The binder, a nanobody, covers a largely helical surface of an endonuclease domain-containing protein from Rothia nasimurium, along with neighboring loops and a short stretch of strand. All structures and binding effects here are computed estimates, untested by experiment.

Target sequence: MSALTESPLESLAMFRIVQSKLERPRQQLEIWTHDGRVHRSDFAWEALKLLLEVDGLHKYYGAYRPAEEQLRRDALRQRSLELMGWTVVRATWDDLMNRPQTVIQRLMRAGVKKMEQ

Starting nanobody: QVQLQESGGGLVQAGGSLRLSCAASGNLSNILVMGWYRQAPGKEREFVAGIFSAGFAIYADSVKGRFTISRDNAKNTVYLQMNSLKPEDTAVYYCAVLKWESPPTGGVYEYWGQGTQVTVSS

The predicted pose of the binder on its target:
Amino acid sequence: MSALTESPLESLAMFRIVQSKLERPRQQLEIWTHDGRVHRSDFAWEALKLLLEVDGLHKYYGAYRPAEEQLRRDALRQRSLELMGWTVVRATWDDLMNRPQTVIQRLMRAGVKKMEQ
Amino acid sequence: QVQLQESGGGLVQAGGSLRLSCAASGNLSNILVMGWYRQAPGKEREFVAGIFSAGFAIYADSVKGRFTISRDNAKNTVYLQMNSLKPEDTAVYYCAVLKWESPPTGGVYEYWGQGTQVTVSS
């Protein structure tokens, strides 16, 4: 992932994960679906089959796609991942900036554990 | 590898001010956030303030309005201006950096300074 730098939203998300002492995810995991497409996740806990997707990234970089097309693509993407057995947690900028414990609790409910010091 | 050196701690009366500095050196590429944590005796280390590479800052609720974090990019130094200090601000203050490491190491790592003591007397 050397050509793409982390967005402010991805940086904030990683900070909240580290601040809460959660098991750290892998970033930019490529997932191959049955239809031969590659889906690159923002954050993944592979052993849990869990993804964290940060919404503002798609809106921020959606300049070449109409909004309704982007919503359709997002729904198809999530369904494909769920059919492969992945659980998807979604968070917005506002969630991460102003209500981070809501995101952290959802990740913990999905199985993400706190790191021992 | 990142090295962090704090300075500016000391003894101050309640209501007073201090300014902490943290100079960073080493491989400073791909820093996500630089900031401050503190640890009082018998307590867990807690987040105080952080400034992200994109320029925005986050503060713990307990210090909002009293503390200001800033950065001098030319000196690779982050500052914490602490105003209206209270006895409950007494702690060792640690500078920390969260940084992306390139392959083969890969991943996100925390780097810590050795800490500077701040003591606020009543």

Residues are numbered sequentially along each chain, without an antibody numbering scheme. Every mutation is in the binder, and each variant is built on and compared with the baseline, the best design so far.

## Variant 1: A54D and I58V

In CDR2, A54 rests against target P8 and I58 against target M97. Are A54D and I58V together affinity-enhancing, affinity-reducing or neutral?

They are predicted to be strongly affinity-reducing, and no reliable binding pose emerges. Aspartate may bring charge into a nonpolar contact, and valine may fall short of M97, but the two effects cannot be separated.

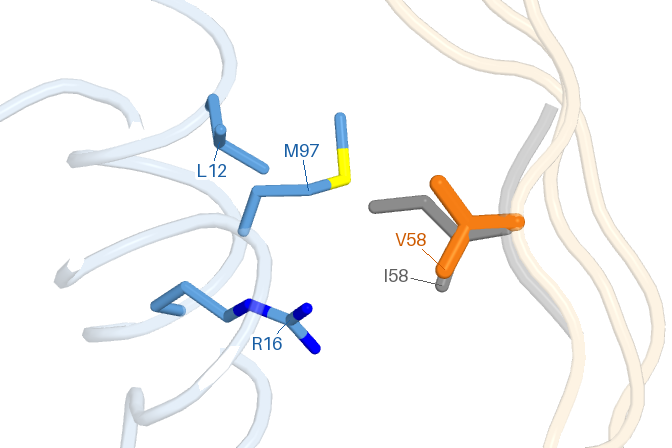
I58V near target L12, R16 and M97, with the old side chain in gray, the new one in orange and target residues in blue. Only one of the repeated predictions is pictured each time, with dashes for its possible hydrogen bonds; the description keeps to bonds found in a majority of the models.

## Variant 2: W100H

W100, in CDR3, only grazes target E6 and Q27. What is the expected outcome of W100H?

Binding is likely improved. H100 forms hydrogen bonds with both residues, suggesting that a smaller, more polar ring suits this polar edge of the site. W100H enters the baseline.

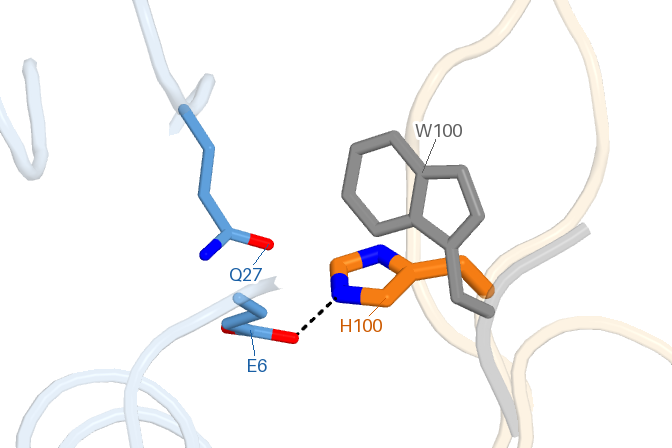
W100H with target E6 and Q27.

## Variant 3: Y109F

Y109, in CDR3, makes only slight contact with target R24. Would Y109F hurt binding?

Yes, it is predicted to hurt badly, leaving no dependable pose. So faint a contact does not explain the loss, though the missing hydroxyl might help support the loop's shape. Y109 stays.

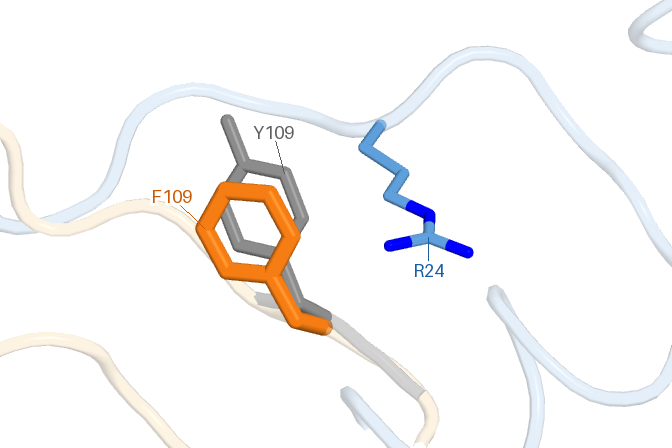
Y109F beside target R24.

## Variant 4: P104R

P104, in CDR3, has no lasting contact with the target. Does P104R enhance affinity, reduce it or leave it alone?

It is predicted to enhance affinity. R104 merely brushes target Q27, so direct contacts hardly account for the gain; removing proline may let the backbone settle differently. P104R joins W100H in the baseline.

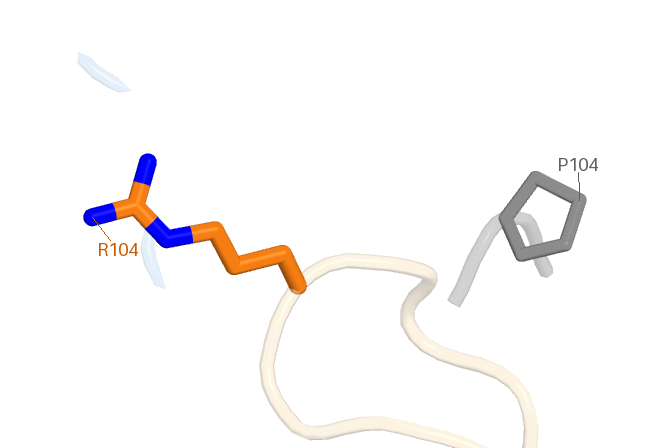
P104R, with no target residue near enough to be drawn.

## Variant 5: F56L

F56, in CDR2, lies against target P8, L12, W93 and M97. How should F56L compare with the baseline?

Binding is likely impaired. L56 keeps only the M97 contact, and leucine seems too small to span this hydrophobic patch. Binder R104 gains packing against target L4 and a hydrogen bond to the backbone of target A3, but these do not make up the difference.

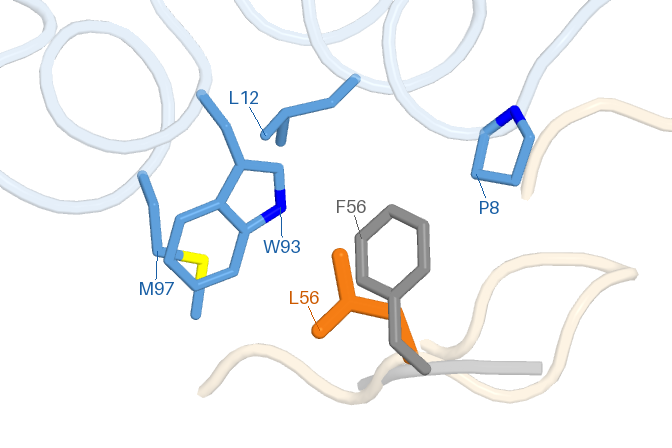
F56L with target P8, L12, W93 and M97.

## Variant 6: L32P

L32, in CDR1, leans on target M14. Would L32P weaken the binder's hold?

No, it is predicted to have no real effect. P32 gives up M14 and just skims target E6 and S11, which suggests that the leucine's packing contributes little. The baseline keeps L32.

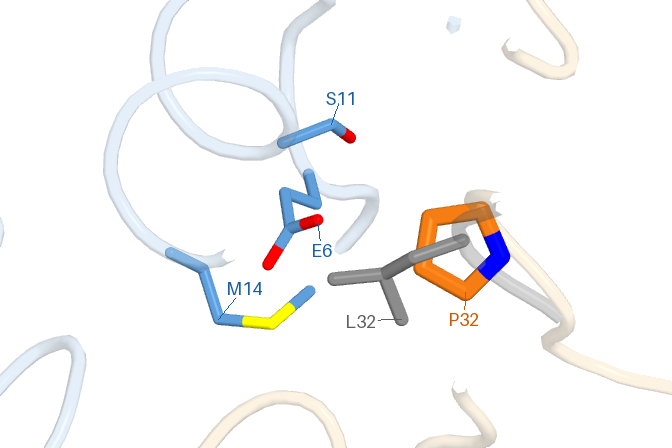
L32P with target E6, S11 and M14.

## Variant 7: L98N

L98, in CDR3, sits against target F15 and V18. Is L98N affinity-enhancing, affinity-reducing or neutral?

It is predicted to be strongly affinity-reducing, with no convincing pose. Asparagine is close to leucine in size, but its amide needs hydrogen-bond partners that these nonpolar side chains cannot supply, which probably explains the loss.

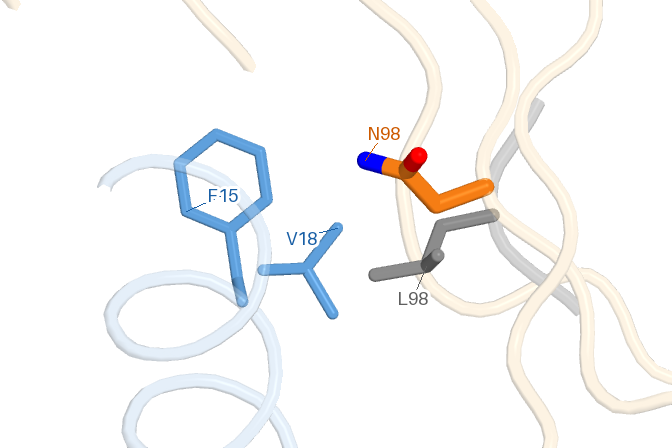
L98N with target F15 and V18.

## Variant 8: L32Y and V33T

In CDR1, L32 touches target M14 and V33 touches target F15. What is expected of L32Y with V33T?

Binding is likely impaired. Yet Y32 packs against target E6, S11 and M14 and hydrogen-bonds to target Q27, while T33 still meets F15. The added contacts do not explain the outcome. Placing threonine's hydroxyl against F15 may be costly, but neither mutation is tested alone.

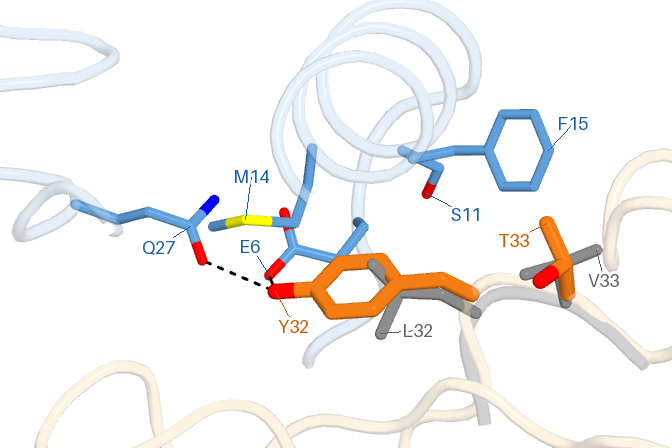
L32Y and V33T with target E6, S11, M14, F15 and Q27.

## Variant 9: P103N and E110G

In CDR3, P103 grazes target L4, and E110 rests on target V18. Would P103N with E110G hurt binding?

Yes, the pair is predicted to hurt severely, and the model finds no trustworthy pose. Glycine removes the side chain that meets V18, and both mutations could make the loop floppier. Either or both may be responsible.

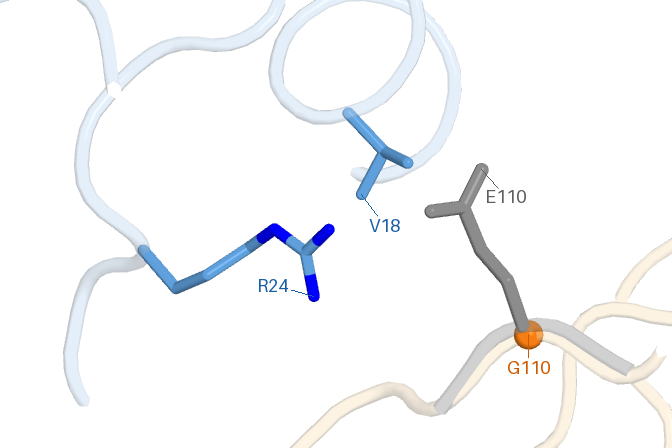
E110G with target V18 and R24.

## Variant 10: F52T and P103I

F52, in CDR2, covers target S11, L12 and F15, while P103 only brushes target L4. Do F52T and P103I together enhance affinity, reduce it or leave it unchanged?

They are predicted to reduce it sharply, and no reliable pose is found. Losing a broad aromatic face against the helix is a plausible cause, although P103I may contribute.

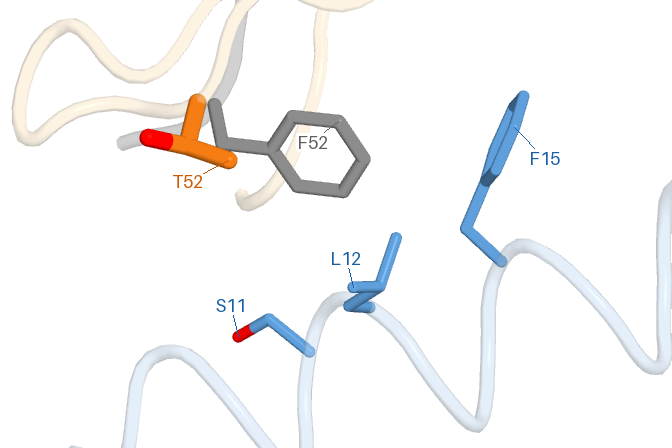
F52T with target S11, L12 and F15.

## Variant 11: H100Y and P103R

H100 now packs against and hydrogen-bonds to target E6, and P103 still grazes target L4. How should H100Y with P103R compare with the baseline?

Binding is likely improved. Y100 hydrogen-bonds to target E6 and Q27 and packs against E6 and target M14. R103 lies against both E6 and Q27, forming a salt bridge with E6 and hydrogen bonds with Q27, including a backbone-to-backbone one.

Elsewhere, binder L32 and F56 gain contact with target S11, while binder F56, V108 and E110 lose target M97, M14 and V18, respectively. The new polar network probably outweighs these losses, though neither mutation can be credited alone. Both enter the baseline.

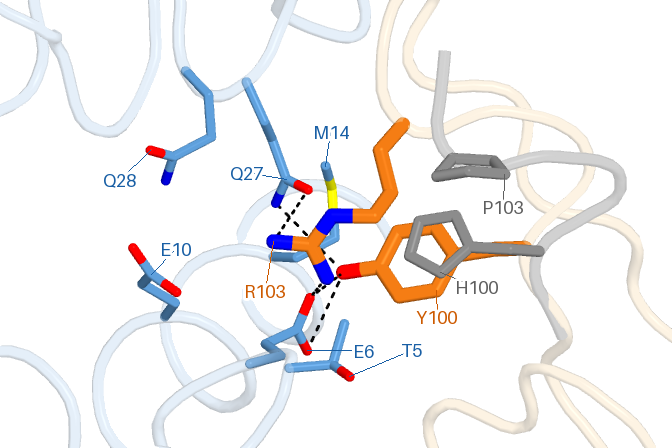
P103R and H100Y with target T5, E6, E10, M14, Q27 and Q28.

## Variant 12: V108I

V108, in CDR3, now rests on target V18. Would V108I hurt binding?

No, it likely has no real effect. I108 keeps V18 and also reaches target M14. There appears to be room for the extra carbon but little reward for it, so V108 stays.

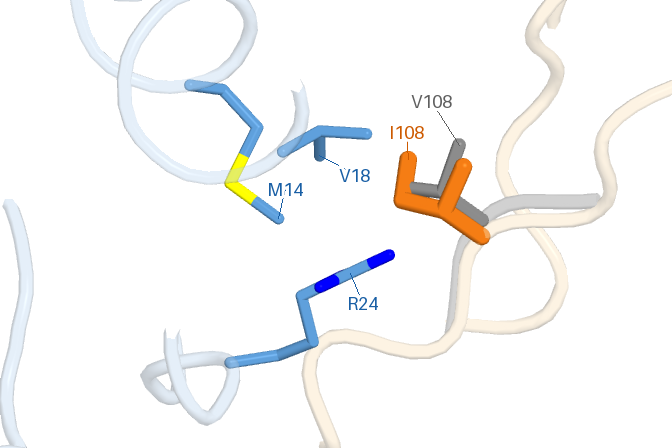
V108I with target M14, V18 and R24.

## Variant 13: E101I

E101, in CDR3, makes no consistent contact with the target. Is E101I affinity-enhancing, affinity-reducing or neutral?

It is predicted to be affinity-neutral. I101 also stays clear of the target, which probably explains why losing the charge matters so little. Binder V108 gains contact with target M14, while binder R103 stops packing against target Q27. The baseline is unchanged.

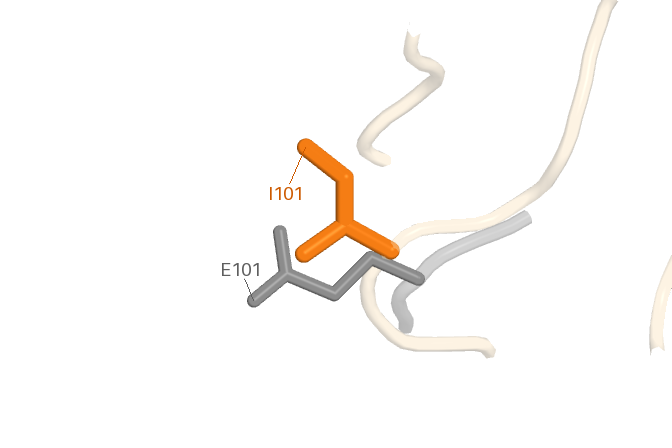
E101I, with no target residue near enough to be drawn.

## Variant 14: E101I and V108I

In the baseline, E101 is clear of the target and V108 touches target V18. What is expected when E101I and V108I are combined?

Binding is likely comparable to the baseline. I101 still has no lasting contact, and I108 again meets target M14 and V18. The mutations show no sign of cooperating, and neither is kept.

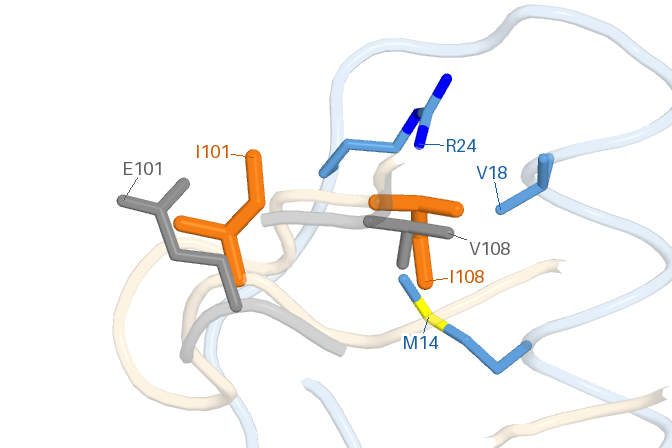
V108I and E101I with target M14, V18 and R24.

## Variant 15: Y100W and V108S

Y100 hydrogen-bonds to target E6 and Q27 and packs against E6 and target M14; V108 touches target V18. Would Y100W with V108S hurt binding?

Yes, the pair is predicted to hurt. W100 keeps the Q27 hydrogen bond and lies against target M14, V18, R24 and P25, but lets go of E6. S108 trades V18 packing for a hydrogen bond to R24, and binder L98 loses target F15. Losing the E6 bond would fit the earlier gain from W100H, but the serine may share the blame.

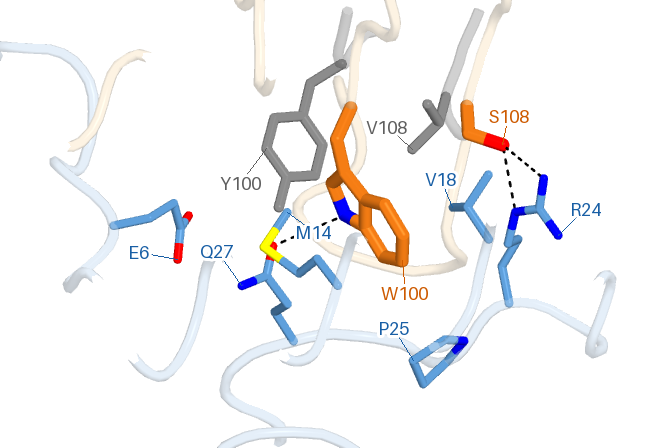
Y100W and V108S with target E6, M14, V18, R24, P25 and Q27.

## Variant 16: V33D

V33, in CDR1, sits against target F15. Does V33D enhance affinity, reduce it or leave it alone?

It is predicted to reduce affinity greatly, with no credible pose. Burying a carboxylate against a phenyl ring probably costs too much in lost hydration. The milder loss in the variant containing V33T is consistent with a preference for a nonpolar side chain here.

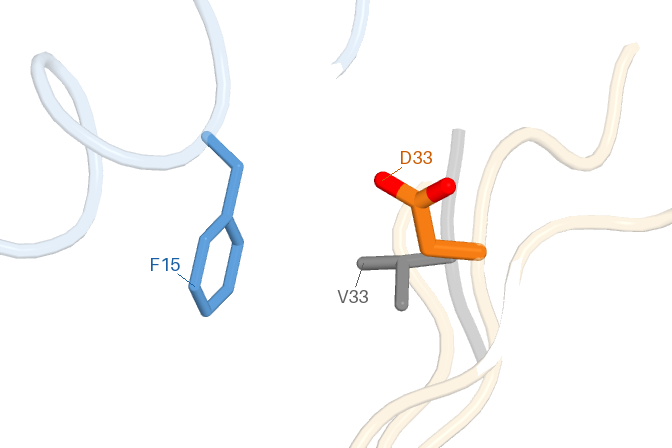
V33D beside target F15.

## Variant 17: F56Y

F56 now lies against target P8, S11, L12 and W93. How should F56Y compare with the baseline?

Binding is likely much impaired, and the pose shifts. Y56 hydrogen-bonds to the backbone of P8 and packs against P8, W93 and target M97, but loses S11 and L12, while binder F52 picks up L12. Accommodating the hydroxyl may push the binder out of its better fit. F56 stays.

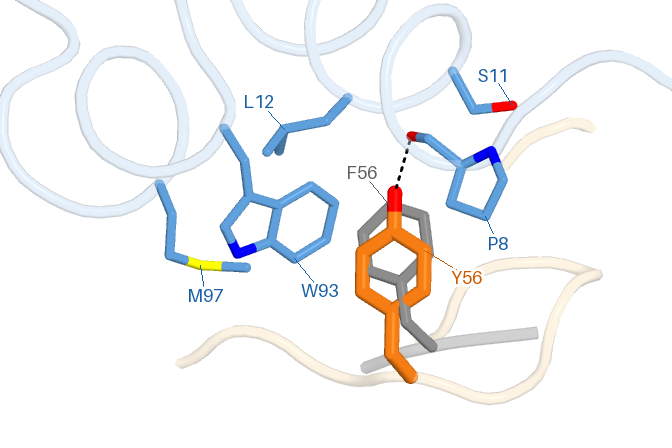
F56Y with target P8, S11, L12, W93 and M97.

## The final design

The best design overall is variant 11, which differs from the start by W100Y, P103R and P104R. It is predicted to bind far better than the starting nanobody, with moderate confidence in the modelled interface.

Final sequence: QVQLQESGGGLVQAGGSLRLSCAASGNLSNILVMGWYRQAPGKEREFVAGIFSAGFAIYADSVKGRFTISRDNAKNTVYLQMNSLKPEDTAVYYCAVLKYESRRTGGVYEYWGQGTQVTVSS

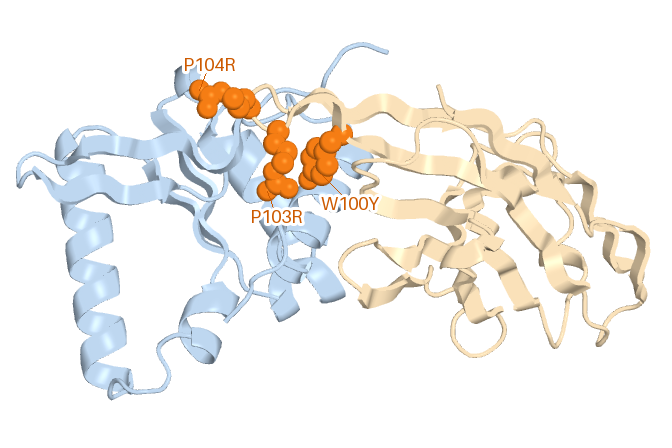
The whole final complex, with the target in pale blue, the binder in pale orange and side chains that differ from the start as orange spheres.

## What this target wants from a binder

The predictions favor a hydrophobic core around target F15, supplied by binder V33, framework F47, F52, I58 and L98. Next to it, binder A54 meets target P8, and F56 covers target P8, S11, L12 and W93. Phenylalanine is preferred at 56 over both leucine and tyrosine. The evidence for F52, A54 and I58 comes only from paired mutations, and F47 is untested.

At the polar edge, the predictions favor a ring at binder position 100 that can hydrogen-bond to target E6 and Q27, best seen with tyrosine alongside R103 and its salt bridge to E6. Arginine is also preferred to proline at 104, where it ends up making a backbone hydrogen bond to target R26 despite their like charges.

Binder position 32 tolerates proline, and 101 and 108 tolerate isoleucine, all without predicted gain. The models argue against polar or charged side chains facing target F15, removing the hydroxyl of binder Y109, and assuming that extra contacts mean tighter binding.